The binder covers a patch of a MoaD/ThiS family protein from Enterobacterales, formed mainly by one face of a helix and a nearby turn between strands, both rich in charged residues.

The target sequence is: MIEISLPESLKITSKIKTEAKSINEVLLEIRNIHPEAFKLIAIEKDESCKLKPFITLFINSTMSVDSNPALADGDHLTFEVAISGG

The starting binder is an antibody Fv: VH: QVQLVQSGAEVKKPGASVKVSCKASGYTFTYYIMHWVRQAPGQGLEWMGRIKLHDGDIKYAPRLQDRVTMTRDTSTSTVYMELSSLRSEDTAVYYCARLSLFTGGYYWGQGTTVTVSS VL: DVVMTQSPLSLPVTLGQPASISCKSSQSLVDILGDNVLHWFQQRPGQSPRRLIYKASNRASGVPDRFSGSGSGTDFTLKISRVEAEDVGVYYCMQSLDGLGTFGQGTRLEIK

Co-folded model of the target and the binder:
Amino acid sequence: MIEISLPESLKITSKIKTEAKSINEVLLEIRNIHPEAFKLIAIEKDESCKLKPFITLFINSTMSVDSNPALADGDHLTFEVAISGG
Amino acid sequence: QVQLVQSGAEVKKPGASVKVSCKASGYTFTYYIMHWVRQAPGQGLEWMGRIKLHDGDIKYAPRLQDRVTMTRDTSTSTVYMELSSLRSEDTAVYYCARLSLFTGGYYWGQGTTVTVSS
Amino acid sequence: DVVMTQSPLSLPVTLGQPASISCKSSQSLVDILGDNVLHWFQQRPGQSPRRLIYKASNRASGVPDRFSGSGSGTDFTLKISRVEAEDVGVYYCMQSLDGLGTFGQGTRLEIK
């Protein structure tokens, strides 16, 4: 099982647990469970999903720079809005 | 393992309808799009349409839109394609297919032969 | 409607020699995500089709590296660097712009 946390700004406090094995499948699960959250964090075209540019993915608290990182059982994925300091 | 298992062969008369089923297993049904594609004997592949399985959104090939109906039953992980007003040129092998457009597998059903003869 | 045109429709090739198949679309196949939604399928005699290349240039899992795809926009090419006996079959391009599908007419590859 992979555990997913959505951006805090969306005020969705329940964590999503899924058997998804790729980032694309994770995004499709979010689309199914929280379609309004999905619209804020990603773009979908015919099963292909990409994160919006201002959304950052963390895997086990480490920022992912790979758009398609390998996922393992027990991973915790956190999606956050990138905020410029200013 | 991913499997798409289609209903059996059918013989129909012109003017009848046929409904082909496609049962999916081995993956989360609602993640993906199901396409229907047919191939007449000795001919190329013809795309018939697709259905998005999470919300039921459908697009049909314009040449067939007046005669084809696609439906899904998420509780049984099954997609249906119905073609009405059959003609002899509808004789073909009909495939359901998961045509993934990103990394990951794609899969075709085994095909369903529909024969339309007078 | 998007029109897909393949050439040649028949491609006899000597074993070990390269092969090249062209696919042209009537409009750009670049989608809103910036991807070329053009895909290549192989259908061996008596078999269901299998995916070779997706999004113009990405080899599907299990496809030998002698297969490659290239092109963008409206013009696309499938290449086989050295044709083997198992490569006999019909090759189709397919576009998937806007959730619609259109196949090219197919190119029959034969060993001469």
């Amino acid at each position: 099982m992979i555990e997913i946390s959505l951006p805090e700004s969306l005020k969705i406090t329940s964590k999503i647990k899924t058997e998804a094995k790729s980032i694309n499948e994770v995004l499709l699960e979010i689309r199914n469970i929280h379609p309004e959250a999905f619209k804020l964090i990603a773009i979908e075209k015919d099963e292909s999903c990409k994160l919006k540019p201002f959304i950052t993915l963390f895997i086990n608290s480490t920022m992912s720079v790979d758009s398609n990182p390998a996922l393992a059982d027990g991973d915790h994925l956190t999606f956050e809005v990138a905020i410029s300091g200013g | 393992q991913v499997q798409l298992v289609q209903s059996g062969a059918e013989v129909k008369k012109p003017g009848a309808s046929v409904k082909v089923s496609c049962k999916a297993s081995g993956y989360t049904f609602t993640y993906y799009i199901m396409h229907w594609v047919r191939q007449a004997p000795g001919q190329g592949l013809e795309w018939m349409g697709r259905i998005k399985l999470h919300d039921g959104d459908i697009k049909y090939a314009p040449r067939l839109q007046d005669r084809v109906t696609m439906t899904r039953d998420t509780s049984t992980s099954t997609v249906y394609m119905e073609l009405s007003s059959l003609r002899s040129e509808d004789t073909a092998v009909y495939y359901c297919a998961r045509l993934s457009l990103f990394t990951g597998g794609y899969y075709w059903g085994q095909g369903t032969t529909v024969t339309v003869s007078s | 409607d998007v029109v897909m045109t393949q050439s040649p429709l028949s491609l006899p090739v000597t074993l070990g020699q390269p092969a090249s198949i062209s696919c042209k679309s009537s409009q750009s196949l670049v989608d809103i995500l910036g991807d070329n939604v053009l895909h290549w399928f192989q259908q061996r005699p008596g078999q269901s089709p299998r995916r070779l290349i997706y999004k113009a240039s990405n080899r599907a899992s299990g496809v030998p590296d002698r297969f490659s795809g290239s092109g963008s926009g409206t013009d696309f090419t499938l290449k086989i660097s050295r044709v083997e006996a198992e490569d006999v079959g019909v090759y189709y391009c397919m576009q998937s712009l806007d959730g619609l599908g259109t196949f090219g007419q197919g190119t029959r590859l034969e060993i001469k």

Numbering runs sequentially along each chain, without an antibody scheme; binder residues are marked VH or VL. All structures and effects on binding are computed, and amount to plausible estimates rather than measurements. Each mutant is compared with the parent, the best design up to that point.

VH p.Phe102Ser removes a CDR-H3 ring that rests against target Asn24 and Glu47. The mutant is predicted to bind more tightly and becomes the parent. The serine finds no lasting partner, and the backbone hydrogen bond from VL Leu33 to target Lys50 disappears, so the contacts do not explain the gain.

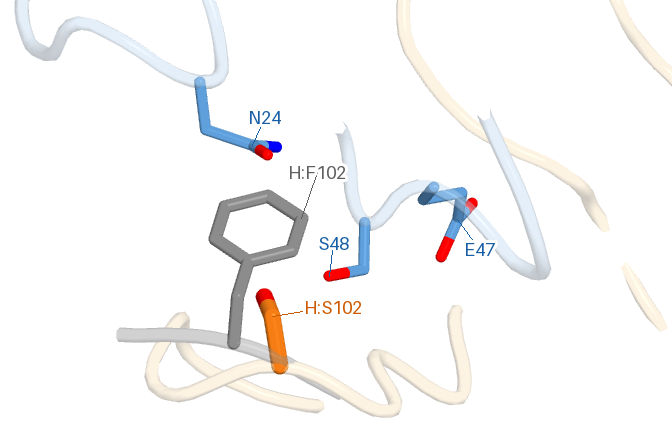
VH p.Phe102Ser near target Asn24, Glu47 and Ser48, with the old side chain gray, the new one orange and target residues blue. Throughout, dashed lines are the polar contacts of just the one model drawn; the text follows the consensus of the predictions, so the two can differ.

VH p.Ile33Arg alters a CDR-H1 residue that lies against target Glu47 and makes a backbone hydrogen bond to it. The result is a predicted gain, which is carried forward. Arginine forms salt bridges with target Asp46 and Glu47, suggesting that a long, positive side chain suits this acidic turn.

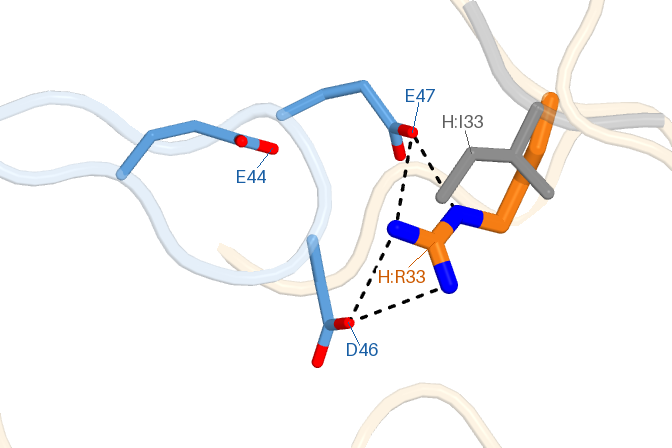
VH p.Ile33Arg with target Glu44, Asp46 and Glu47.

In CDR-L1, VL p.Leu33Ile reshapes a side chain touching target Ile43 and Lys50. Predicted binding is essentially unchanged, and the parent stays. Isoleucine meets target Lys45 instead, apparently exchanging one modest nonpolar contact surface for another.

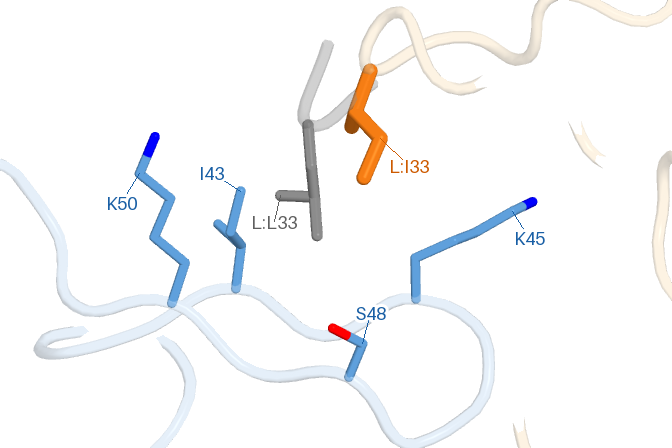
VL p.Leu33Ile with target Ile43, Lys45, Ser48 and Lys50.

VH p.Tyr31Glu replaces a tyrosine that hydrogen-bonds to target Thr18 and Glu29 and lies across Ala20, Glu25, Leu28 and Glu29. This mutant is predicted to bind far more weakly and is discarded. It cannot be placed reliably on the target, so its contacts are unknown. Losing the ring while bringing a negative charge toward the helix glutamates is a likely cause.

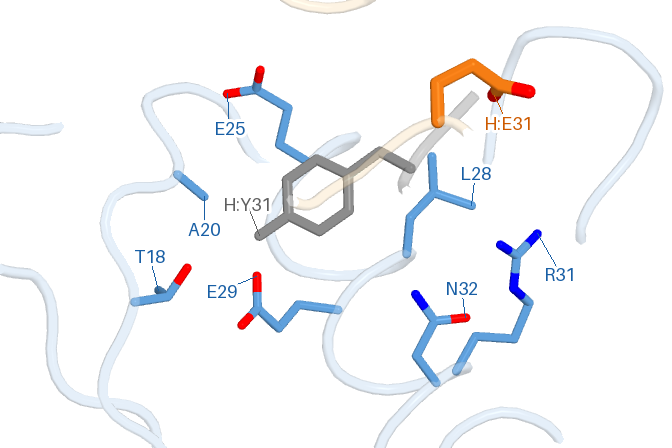
VH p.Tyr31Glu with target residues including Thr18, Glu25, Leu28 and Glu29.

Next door, VH p.Tyr32Asn changes a residue that hydrogen-bonds to target Glu25 and also touches Leu28 and Glu47. A large predicted loss follows, leaving the parent in place. Again, no trustworthy arrangement of the complex emerges. Asparagine can form hydrogen bonds, but is probably too short to span helix and turn as tyrosine does.

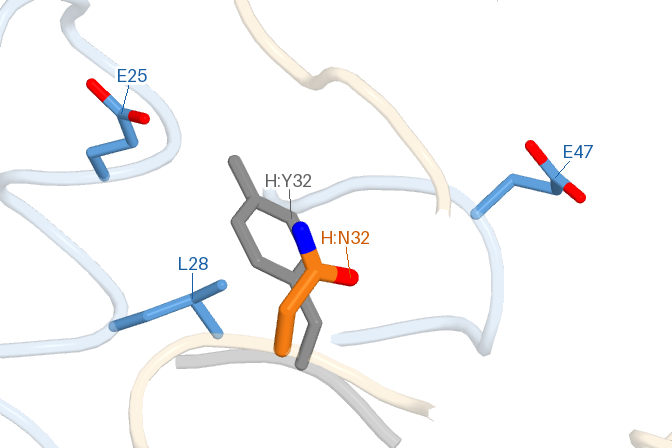
VH p.Tyr32Asn with target Glu25, Leu28 and Glu47.

VL p.Asp98Glu lengthens a CDR-L3 acid that only grazes target Lys45 and Asp46. Computed binding stays about level, and the mutation is not kept. Glutamate still just brushes target Lys45, so the added reach seems to offer little.

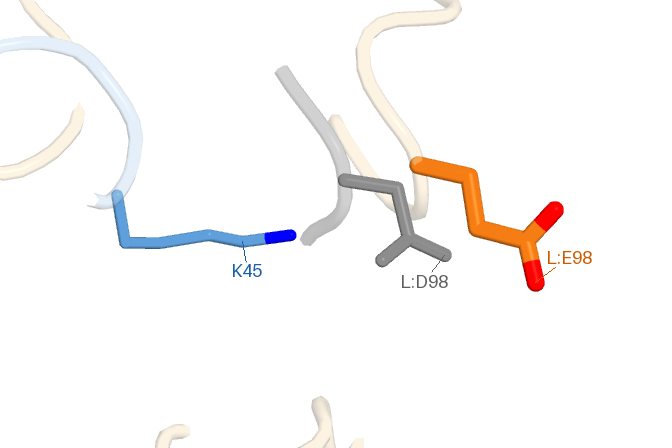
VL p.Asp98Glu beside target Lys45.

VL p.Leu97Ile moves the branch point of a side chain in marginal contact with target Lys45. The prediction shows no appreciable difference, and the parent stands. Isoleucine has no persistent contact, as might suit a peripheral position. The hydrogen bond from VH His54 to target Arg31 is also lost, without evident cost.

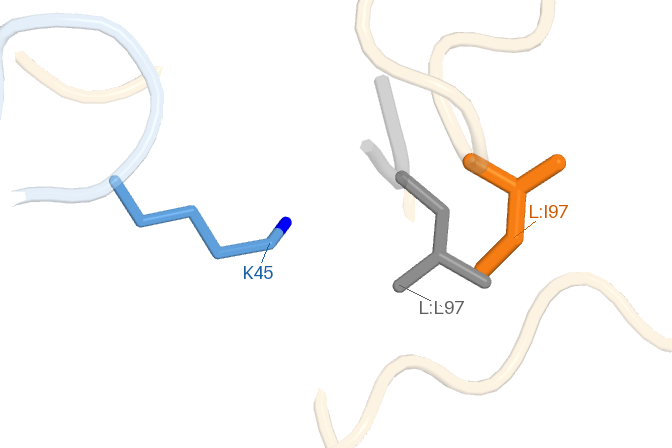
VL p.Leu97Ile beside target Lys45.

VL p.Ile32Asp puts an acid at a CDR-L1 position with no stable hold on the target. The mutant is predicted to bind more tightly and takes over as parent. Aspartate forms a salt bridge with target Lys45, and this new charge pair probably accounts for the improvement.

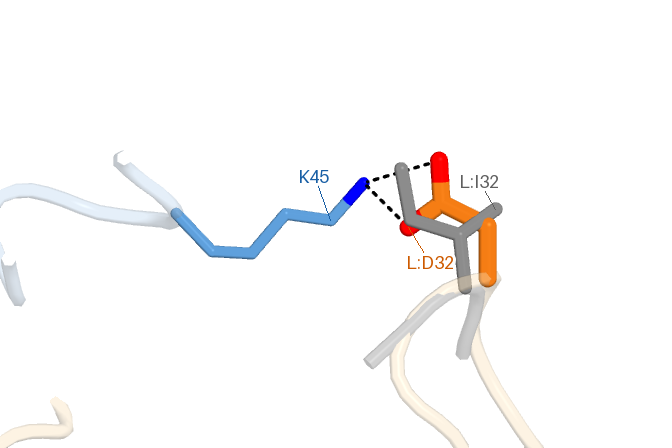
VL p.Ile32Asp beside target Lys45, with the old binder superimposed on the new pose.

VH p.Ser102Tyr returns a ring to a position where serine merely skims target Ser48. Predicted binding is much the same, so serine remains. Tyrosine settles against target Lys45 and Asp46 while VL Asp31 loses contact with that lysine, and the effects may cancel. Since this ring is tolerated, bulk alone is unlikely to explain the earlier benefit of removing phenylalanine.

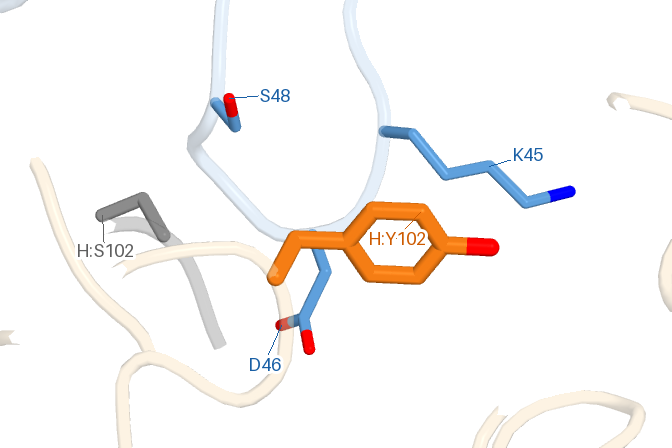
VH p.Ser102Tyr with target Lys45, Asp46 and Ser48.

VH p.Leu99His changes a CDR-H3 residue that scarcely reaches target Asp46. The outcome is a predicted loss, and leucine is retained. Histidine presses against target Glu47 and the binder shifts, gaining some contacts elsewhere but losing the salt bridge from VH Arg33 to that glutamate. The ring may be displacing a more valuable interaction.

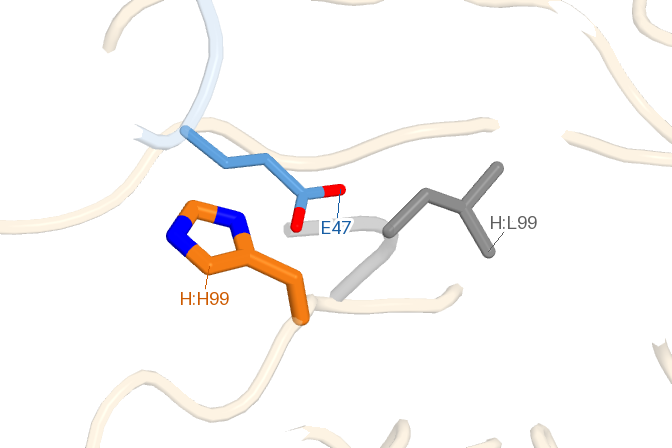
VH p.Leu99His beside target Glu47.

Also in CDR-H3, VH p.Tyr106Asp replaces a tyrosine that makes no consistent target contact. Tighter binding is predicted, and the mutation joins the parent. Aspartate has no regular partner on the target either, but VH Arg33 gains a salt bridge with target Glu44, and the backbones of VH Leu101 and target Asp46 become hydrogen-bonded. The effect is presumably indirect, perhaps through a change in how the loop sits.

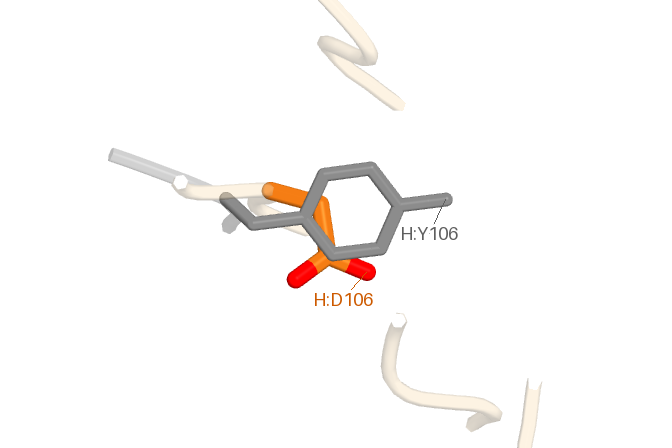
VH p.Tyr106Asp, with no target residue near enough to be drawn.

VH p.Arg33Tyr exchanges the arginine now paired with target Glu44, Asp46 and Glu47 for a neutral ring. The mutant is predicted to bind more weakly and is set aside. Tyrosine still touches target Asp46 and Glu47 and hydrogen-bonds to Glu44, which seems only a partial substitute for charge pairing.

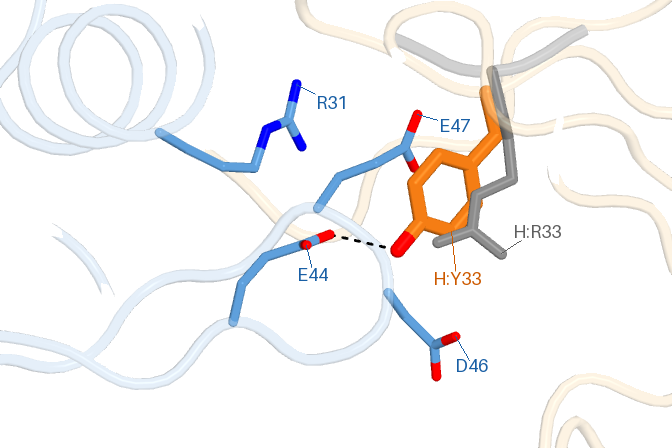
VH p.Arg33Tyr with target Arg31, Glu44, Asp46 and Glu47.

VL p.Asp32Trp places a large aromatic group where aspartate forms a salt bridge with target Lys45. This brings a predicted loss, so aspartate stays. Tryptophan leans on the lysine and VL Asp31 takes over the bridge, but VH Arg33 loses its pairing with target Glu44, and backbone hydrogen bonds to the turn disappear. The bulky ring may unsettle the neighbouring interface.

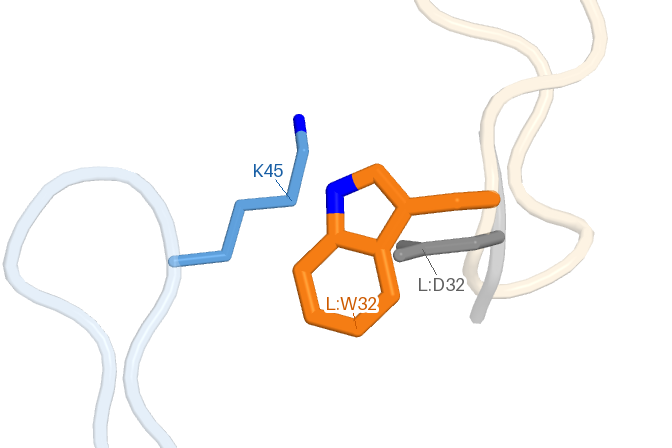
VL p.Asp32Trp beside target Lys45.

In CDR-H2, VH p.His54Gly deletes a side chain that hydrogen-bonds to target Arg31 and lies against it and Asn32. Weaker binding is predicted, and the parent is kept. Glycine hardly touches target Asn32, and the hold of VH Arg33 and VH Leu101 on the turn also loosens. Lost packing or added loop flexibility may matter more than the hydrogen bond, which an earlier mutant shed harmlessly.

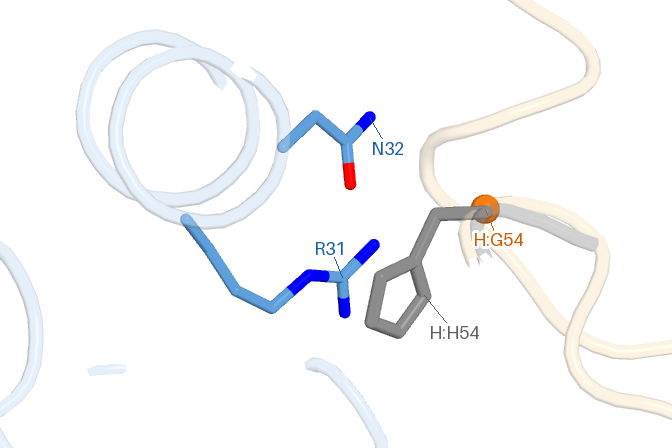
VH p.His54Gly with target Arg31 and Asn32.

VH p.Arg33Ile restores the starting residue in place of the arginine that bridges to target Glu44, Asp46 and Glu47. The predicted loss is large, and the reversion is dropped. Isoleucine preserves the packing and the backbone hydrogen bond to target Glu47, but its side chain offers the carboxylates neither charge nor a hydrogen bond. That may be why it fares worse than tyrosine.

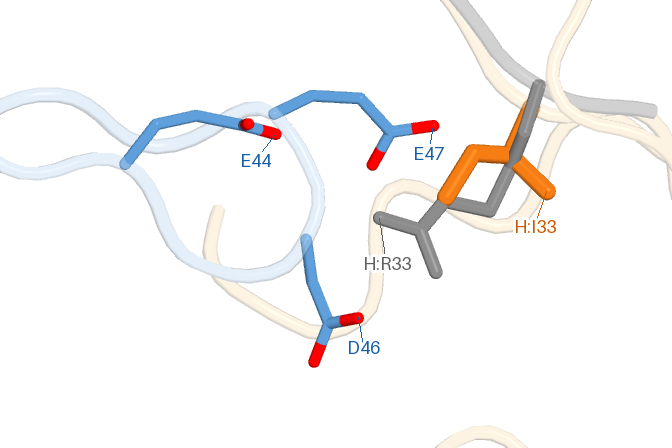
VH p.Arg33Ile with target Glu44, Asp46 and Glu47.

The best design combines VH p.Ile33Arg/p.Phe102Ser/p.Tyr106Asp with VL p.Ile32Asp. It is predicted to bind far more tightly than the starting Fv, and its interface is modelled with confidence.

Its sequence is: VH: QVQLVQSGAEVKKPGASVKVSCKASGYTFTYYRMHWVRQAPGQGLEWMGRIKLHDGDIKYAPRLQDRVTMTRDTSTSTVYMELSSLRSEDTAVYYCARLSLSTGGDYWGQGTTVTVSS VL: DVVMTQSPLSLPVTLGQPASISCKSSQSLVDDLGDNVLHWFQQRPGQSPRRLIYKASNRASGVPDRFSGSGSGTDFTLKISRVEAEDVGVYYCMQSLDGLGTFGQGTRLEIK

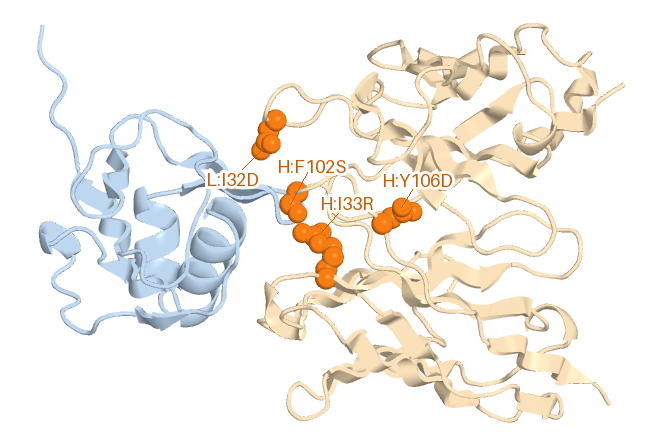
The final complex, with the target pale blue, the binder pale orange and the side chains that differ from the start as orange spheres.

Against this target, the predictions favor aromatic, hydrogen-bonding side chains on the helix and complementary charges at the turn. On the helix side, VH Tyr31 and VH Tyr32 cover target Glu25, Leu28 and Glu29, while VH His54 and the untested VH Thr30 engage target Arg31 and Asn32. At the turn, the preferred partners are a long cation at VH position 33 for target Glu44, Asp46 and Glu47, and a small acid at VL position 32 for target Lys45.

In CDR-H3, the predictions favor leucine at VH 99, serine or tyrosine at VH 102, and aspartate at VH 106, apparently for reasons beyond direct contact. Conservative mutations at VL 33, 97 and 98 make little computed difference. The changes to avoid are replacing the CDR-H1 tyrosines with smaller polar or acidic residues, stripping the side chain from VH His54, introducing histidine at VH 99, and trading the salt bridges at the turn for neutral packing.